# Designing a minibinder for [ribosomal protein bS18]-alanine N-acetyltransferase

The target is [ribosomal protein bS18]-alanine N-acetyltransferase from Pseudomonadota.

Target sequence: MSAQLQVTEPDQVRFEPLTGLWLDEIAVIEQSAYVHPWSATNFKDTLAAGYEAQILLAGDTVLGYFVAMKGVDEVHLLNITVAPAYQRQGWSRLMLDALALWARGQGVEWLWLEARVSNLRALQVYTRYGFNRVGLRKDYYPDGQGQREHAIVMSLKL

Starting binder sequence: MIRTIYHPQGSIEVEIFYDDKGKIEKAKLYDEKSKEIWELWKQPSESAIQFLIRINRMKLLKH

A model of the two together, with the target as the first chain:
Amino acid sequence: MSAQLQVTEPDQVRFEPLTGLWLDEIAVIEQSAYVHPWSATNFKDTLAAGYEAQILLAGDTVLGYFVAMKGVDEVHLLNITVAPAYQRQGWSRLMLDALALWARGQGVEWLWLEARVSNLRALQVYTRYGFNRVGLRKDYYPDGQGQREHAIVMSLKL
Amino acid sequence: MIRTIYHPQGSIEVEIFYDDKGKIEKAKLYDEKSKEIWELWKQPSESAIQFLIRINRMKLLKH
Repeated sequence: MSAQLQVTEPDQVRFEPLTGLWLDEIAVIEQSAYVHPWSATNFKDTLAAGYEAQILLAGDTVLGYFVAMKGVDEVHLLNITVAPAYQRQGWSRLMLDALALWARGQGVEWLWLEARVSNLRALQVYTRYGFNRVGLRKDYYPDGQGQREHAIVMSLKL
Repeated sequence: MIRTIYHPQGSIEVEIFYDDKGKIEKAKLYDEKSKEIWELWKQPSESAIQFLIRINRMKLLKH
């Protein structure tokens, strides 16, 4: 069931704070989107820690969400997820725009993120958005076979 | 020149490499077992290095 769904009124999508209201639905999306999903408890801990978390909605439909952490002069994107049925429709760009807007309002100069070296799709999305490759985290991600994979470190000047 | 920051238990945590003009050229981060775990290229700022040290100490979640 990898068929894509369409949003009937794309001009009416909205962002809201990601709250406990959405955790059950977020957990289902997370499990469908990742080999190593965050748990509902992980999301609860994230919200309790006060990280920035937003959810992108079309009516009652969750299109995606992101979680980010503010440092002194940087924001680190921890999770950005488009629900699988709505992928490849530009929703990640909209979420990156929202993140960048929030980060500028926080007065930081940089966004940071990591992606698996094998995640060519995500690296392409970030590069097209304007992120640059600036480093490497060695053996950061597990690969499910007892091996580990490097992460590409990317940054965007705001 | 190389500037070194140490883990609380004494092993090298960060090496910051400077070019001949005194600008930061790159940085490397090590775990508590001296394994290299991060490289930053392209003249990272001091604040970016300090942020990554903080993040590394926090053991953040991964996908």

Every structure and outcome here is a computed prediction, and none has been confirmed by experiment.

## The pairing strand and the tail

What effect do the binder substitutions Trp38→Phe, Leu61→Thr and His63→Leu have on binding? An unfavourable one: predicted binding suffers. In the starting binder, Trp38 lies against target Arg137 and Val153, Leu61 meets the target's own Trp38 and Asn42, and His63 hydrogen-bonds to target Glu30 and Asn79. Leucine cannot make those side-chain bonds, which may contribute, but the candidate has no reliable placement to inspect.

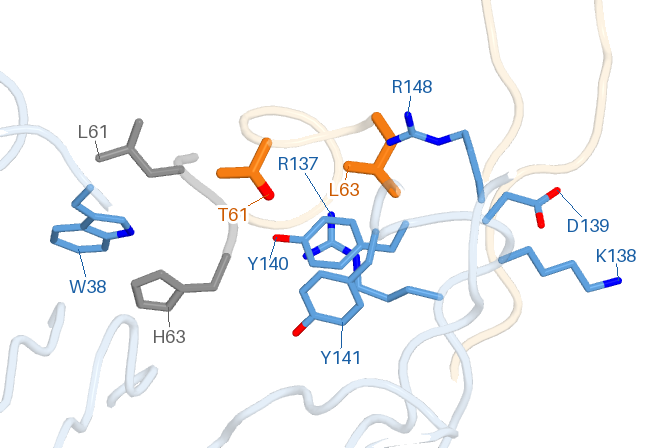
His63→Leu and Leu61→Thr, overlaid on the earlier pose near target Trp38 and Tyr140, with old side chains gray, new ones orange and target residues blue. Each close-up shows one of several predicted models, with close polar atoms joined by dashes; only those that persist from model to model count as bonds in the text.

Is it true or false that a candidate with Trp38→Gln, Leu40→Val and Ser47→Met binds less tightly than the working design, the best one so far? True, it is predicted to bind less tightly. Binder Leu40 normally rests on target Trp112, and binder Ser47 hydrogen-bonds to target Glu74. The new contacts are uncertain, but shrinking two hydrophobic side chains and removing a hydroxyl could cost both packing and a polar anchor.

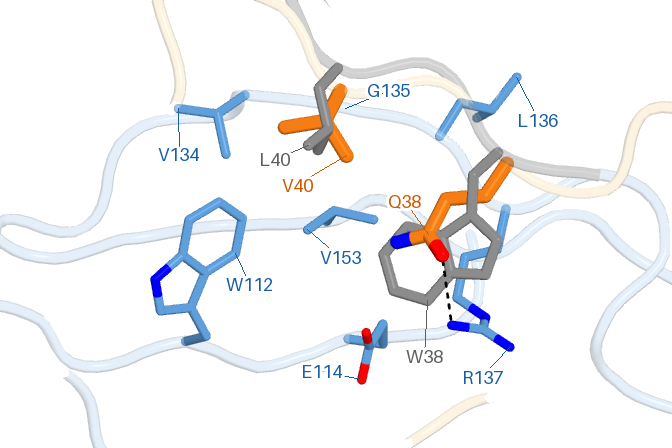
Trp38→Gln and Leu40→Val beside target Trp112, Arg137 and Val153.

Are Trp38→Leu, Trp41→Phe and Leu61→Pro bad news for binding? No, the prediction is about neutral, and the working design stays. The binder sits differently, with Leu38 against target Tyr140 and Pro61 against target Pro37, Trp38 and Asn42. Binder Phe41 keeps no lasting contact, whereas Trp41 covers target Val134, Gly135 and Leu136. Gains and losses may cancel.

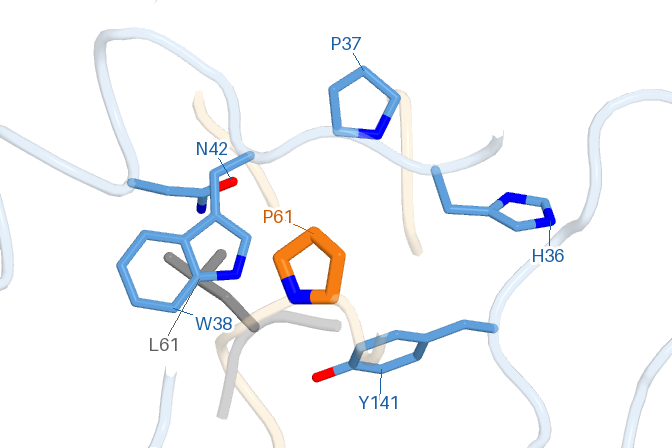
Leu61→Pro beside target Pro37, Trp38 and Asn42.

If the working design acquires Ile37→Thr and Glu39→Pro, which way does binding move? Downward, the prediction says. Binder Ile37 and Glu39 pair backbone to backbone with target Lys138 and Leu136, respectively, and Glu39 also forms a salt bridge with that lysine. The candidate cannot be positioned with confidence. Proline lacks both a backbone NH and a charge, so it plausibly disrupts this pairing.

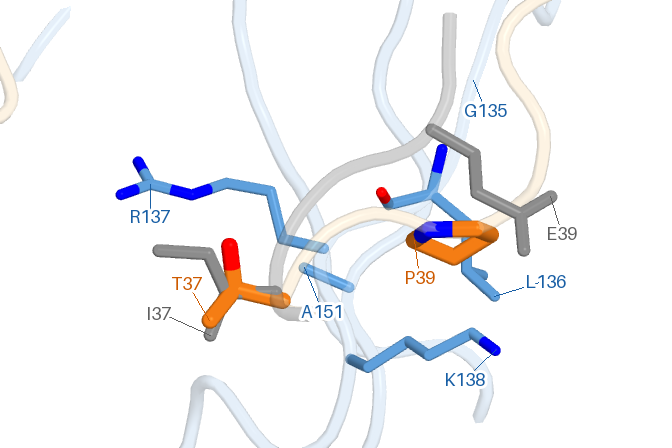
Glu39→Pro and Ile37→Thr, overlaid on the earlier pose near target Leu136 and Lys138.

## The helix

How do Ser47→Glu and Arg54→Val affect binding? Unfavourably: modelled binding weakens. Binder Arg54 has no stable partner on the target, while Ser47 bonds to target Glu74. A glutamate there would put two negative charges close together. Repulsion is a reasonable guess, though the candidate's position is unresolved and the valine could also unsettle the helix.

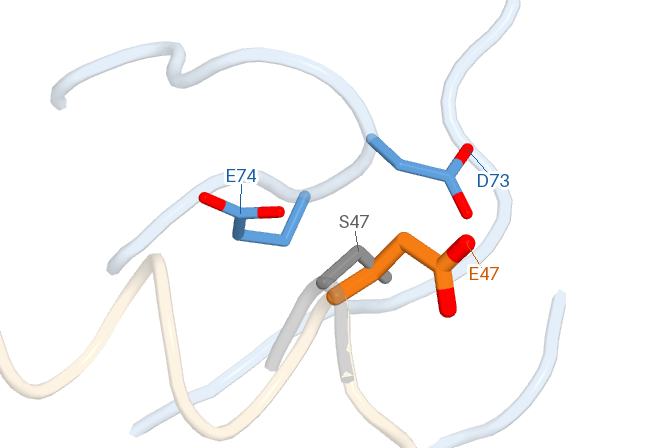
Ser47→Glu beside target Asp73 and Glu74.

Is it true that Asn56→Glu with Met58→Leu loosens binding? It is, according to the prediction. Binder Asn56 only grazes target Arg137, and binder Met58 leans on target Met69. Glutamate might be expected to attract the arginine, but no dependable arrangement emerges to show it. Branched leucine may fit less well than flexible methionine, although the contacts do not settle the cause.

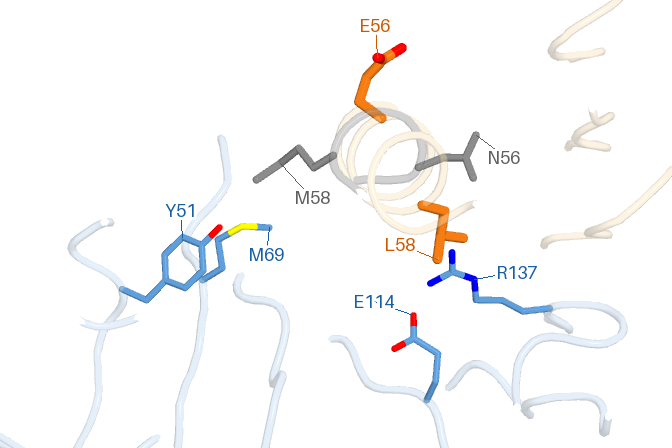
Met58→Leu and Asn56→Glu, overlaid on the earlier pose near target Met69 and Arg137.

Is Ile55→Leu bad news for binding? No, good news: predicted binding rises, and this candidate becomes the working design. Both side chains sit against target Met69 and His76, so the partners alone do not explain the gain. The binder's tail shifts, however: Lys62 gains contact with target Glu114, and Leu60 moves from target Met69 to target Trp38 and Asn42. Moving the side-chain branch away from the backbone may let helix and tail settle more comfortably.

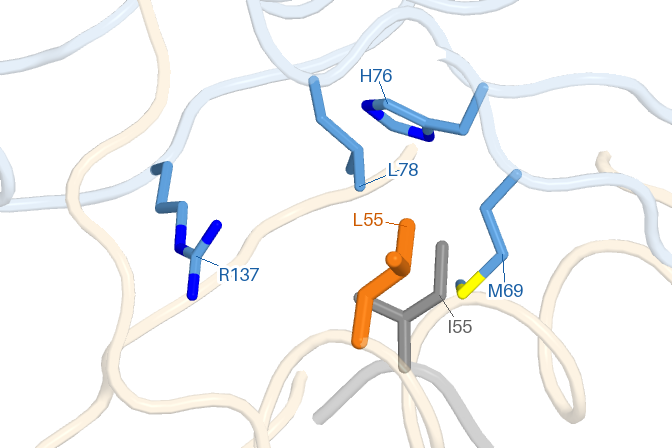
Ile55→Leu beside target Met69 and His76.

Supposing Glu36→Lys, Glu39→Gln and Leu52→Glu are added, where does binding go? Sharply downward, as computed. Both binder glutamates form salt bridges with target Lys138, and the substitutions reverse one charge and erase the other. Binder Leu52, which brushes target His76 and Trp112, meanwhile becomes charged. No trustworthy complex results; lost charge pairing is a likely contributor, though it is not tested alone.

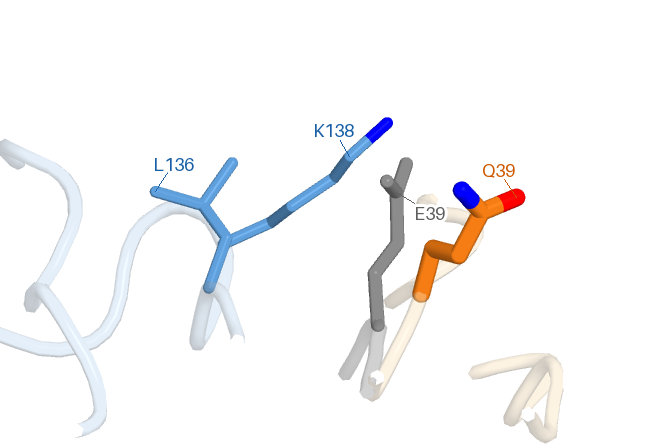
Glu39→Gln, overlaid on the earlier pose near target Leu136 and Lys138.

## The C-terminal tail

What is the effect of His63→Arg on binding? It is unfavourable, with weaker binding predicted. Binder His63 nestles among target Tyr34, Trp38 and Asn79 and hydrogen-bonds to target Glu30 and the backbone of His36. Arginine could in principle pair with the glutamate, yet the candidate finds no convincing position. The longer side chain may not fit with the tail arranged as it is here.

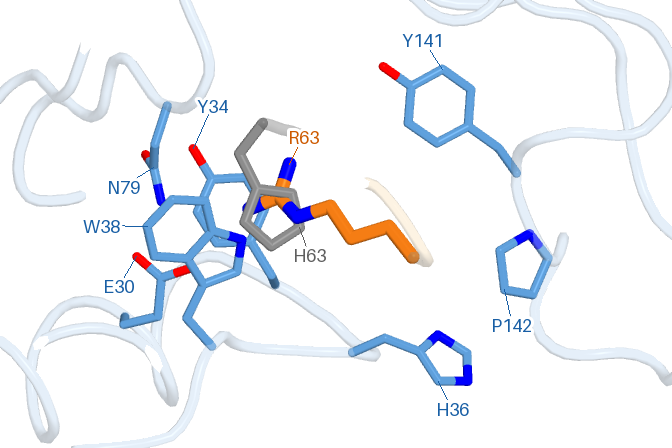
His63→Arg, overlaid on the earlier pose near target Glu30, Tyr34 and Asn79.

True or false: does a candidate with Leu60→Arg, Leu61→Val and His63→Trp bind less tightly? True, and the predicted loss is large. Binder Leu60 touches target Trp38 and Asn42, while Leu61 lies among target His36, Tyr140, Tyr141 and Pro142. The new geometry is uncertain, but adding a charge, shortening a side chain and enlarging the terminal ring together probably upsets the tail's fit.

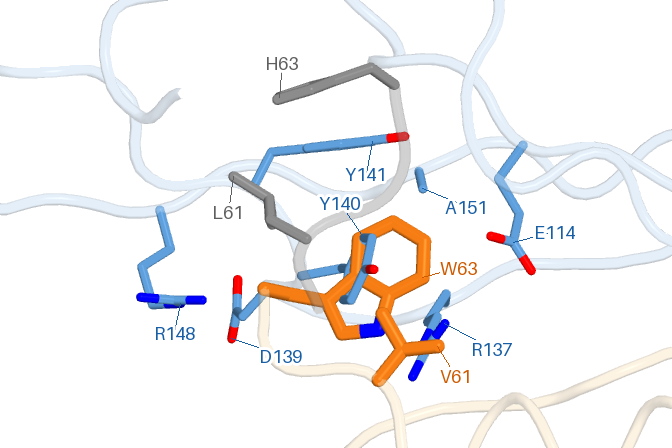
His63→Trp and Leu61→Val, overlaid on the earlier pose near target Tyr140, Tyr141 and Arg148.

Is Leu61→Tyr bad news for binding? Yes, predicted binding suffers greatly. Binder Leu61 is surrounded by target rings, and its backbone hydrogen-bonds to target Trp38. Tyrosine is longer and stiffer and ends in a polar hydroxyl. The loss belongs to this one substitution, though without a reliable structure crowding remains an inference.

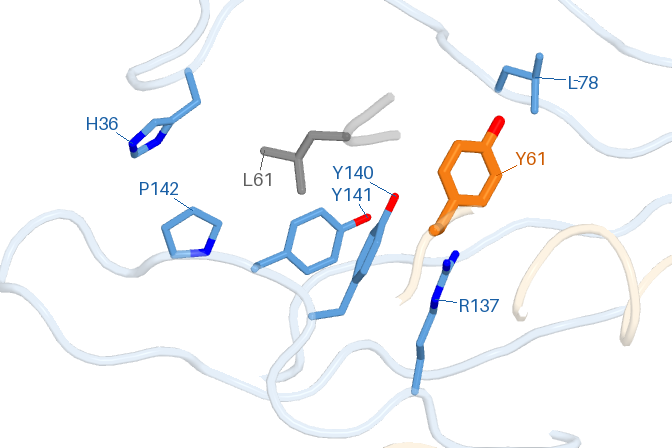
Leu61→Tyr, overlaid on the earlier pose near target His36, Tyr140, Tyr141 and Pro142.

## Across the helix, strand and tail

If the working design takes on Ala48→Val and Phe51→Ile, which direction does binding take? Steeply downward, by prediction. Binder Ala48 sits against target Trp112, and Phe51 spreads over target Met69, Lys70, Gly71, Glu74 and His76. The candidate's placement is unclear. Valine may be too bulky, isoleucine may cover less surface than the flat ring, and both tend to suit helices less well than alanine does.

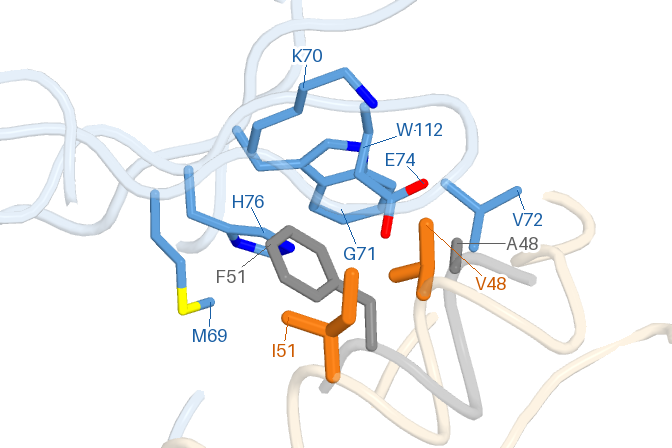
Phe51→Ile and Ala48→Val beside target Met69, His76 and Trp112.

What do Trp38→Leu and Leu61→Pro do to binding? The effect is favourable: predicted binding improves, and both join the working design. Binder Leu38 keeps contact with target Arg137 but gives up Glu114 and Val153, and Pro61 settles on target Trp38 and Asn42. Binder Lys62 trades target Leu78 and Glu114 for Tyr141. A backbone hydrogen bond from binder Leu60 to target Tyr140 disappears, while one from His63 to target Arg116 forms.

Proline may hold the tail in a useful shape, though neither substitution is isolated. The same pair is neutral in the earlier candidate that also carries Trp41→Phe, which suggests that binder Trp41 matters, but that candidate lacks Leu55 as well.

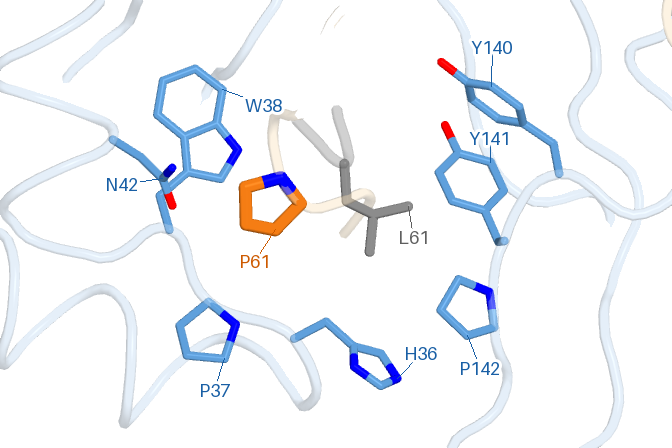
Leu61→Pro beside target Trp38, Asn42 and Tyr141.

Is it true that Leu29→Phe, Ser47→Thr and His63→Arg make the binder hold less tightly? False; it is predicted to bind far more tightly, and all three are carried forward. Binder position 29 has no persistent target contact before or after. Thr47 keeps the hydrogen bond to target Glu74 and adds packing against target Val72. Binder Arg63 turns the hydrogen bond with target Glu30 into a salt bridge and adds hydrogen bonds to target Tyr34, Asn79 and the backbone of Leu78.

His63→Arg alone lowers predicted binding in the earlier design, so the tail now containing Pro61 may present it better. The other two substitutions could also account for the difference.

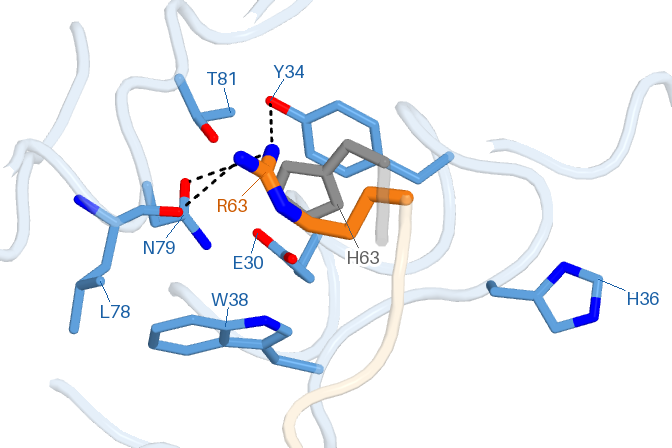
His63→Arg beside target Glu30, Tyr34, Leu78 and Asn79.

Are Asn56→Leu and Leu60→Ile bad news for binding? Yes, computed binding falls a long way. Binder Asn56 now hydrogen-bonds to target Arg137, which leucine only skims, while Ile60 meets target Leu78 just as Leu60 does. Binder Thr47 also loses its hold on target Val72 and Glu74, suggesting that the disturbance travels along the helix.

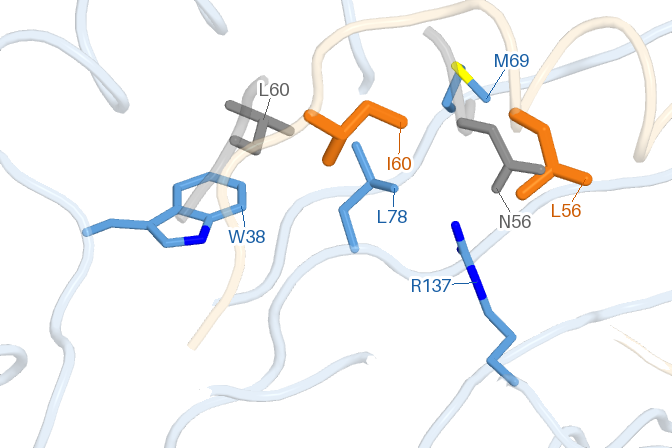
Leu60→Ile and Asn56→Leu beside target Leu78 and Arg137.

With Leu38→Pro and Leu40→Ala in the working design, which way would binding move? Far downward, the prediction indicates. These binder leucines rest on target Arg137 and Trp112, respectively. No credible bound arrangement appears, but proline probably distorts the pairing strand, and alanine may be too short to reach the tryptophan.

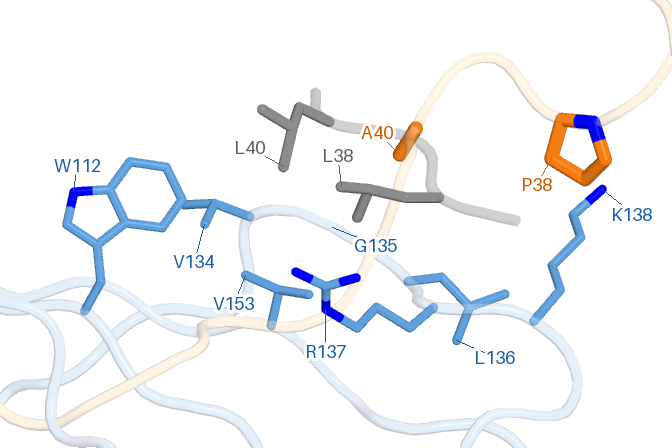
Leu40→Ala and Leu38→Pro, overlaid on the earlier pose near target Trp112 and Arg137.

## The whole interface

Which design comes out best? It is the one carrying Leu29→Phe, Trp38→Leu, Ser47→Thr, Ile55→Leu, Leu61→Pro and His63→Arg. Its interface is modelled with confidence, and its predicted binding is far better than the starting binder's.

Final binder sequence: MIRTIYHPQGSIEVEIFYDDKGKIEKAKFYDEKSKEILELWKQPSETAIQFLIRLNRMKLPKR

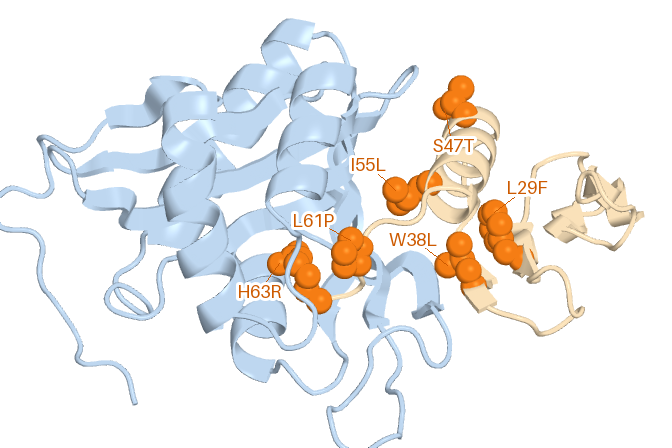
The final complex, with the target pale blue, the binder pale orange and side chains that differ from the start shown as orange spheres.

What does this target want from a binder? The predictions favour a strand and adjoining loop whose Ile37, Glu39 and Trp41 pair with the backbone of target Lys138, Leu136 and Val134. Hydrophobic binder residues at 38 and 40 cover target Arg137 and Trp112, while binder Lys35 and Glu36 complement the charges of target Asp139 and Lys138.

On the binder's helix, they favour a small hydroxyl side chain at 47 for target Glu74, with Ala48 and Leu52 against target Trp112. An aromatic ring at 51 and leucine at 55 cover the patch around target His76, and asparagine at 56 bonds to target Arg137. In the tail, the best combination has proline at 61 against target Trp38 and Asn42, and arginine at 63 reaching target Glu30, although that arginine does not suit every background.

The predictions argue against tyrosine at binder position 61. Less directly, since these changes come in groups, they also discourage proline in the pairing strand, removing the acids facing target Lys138, shrinking Leu40 or Phe51, and placing glutamate at binder positions 47, 52 or 56.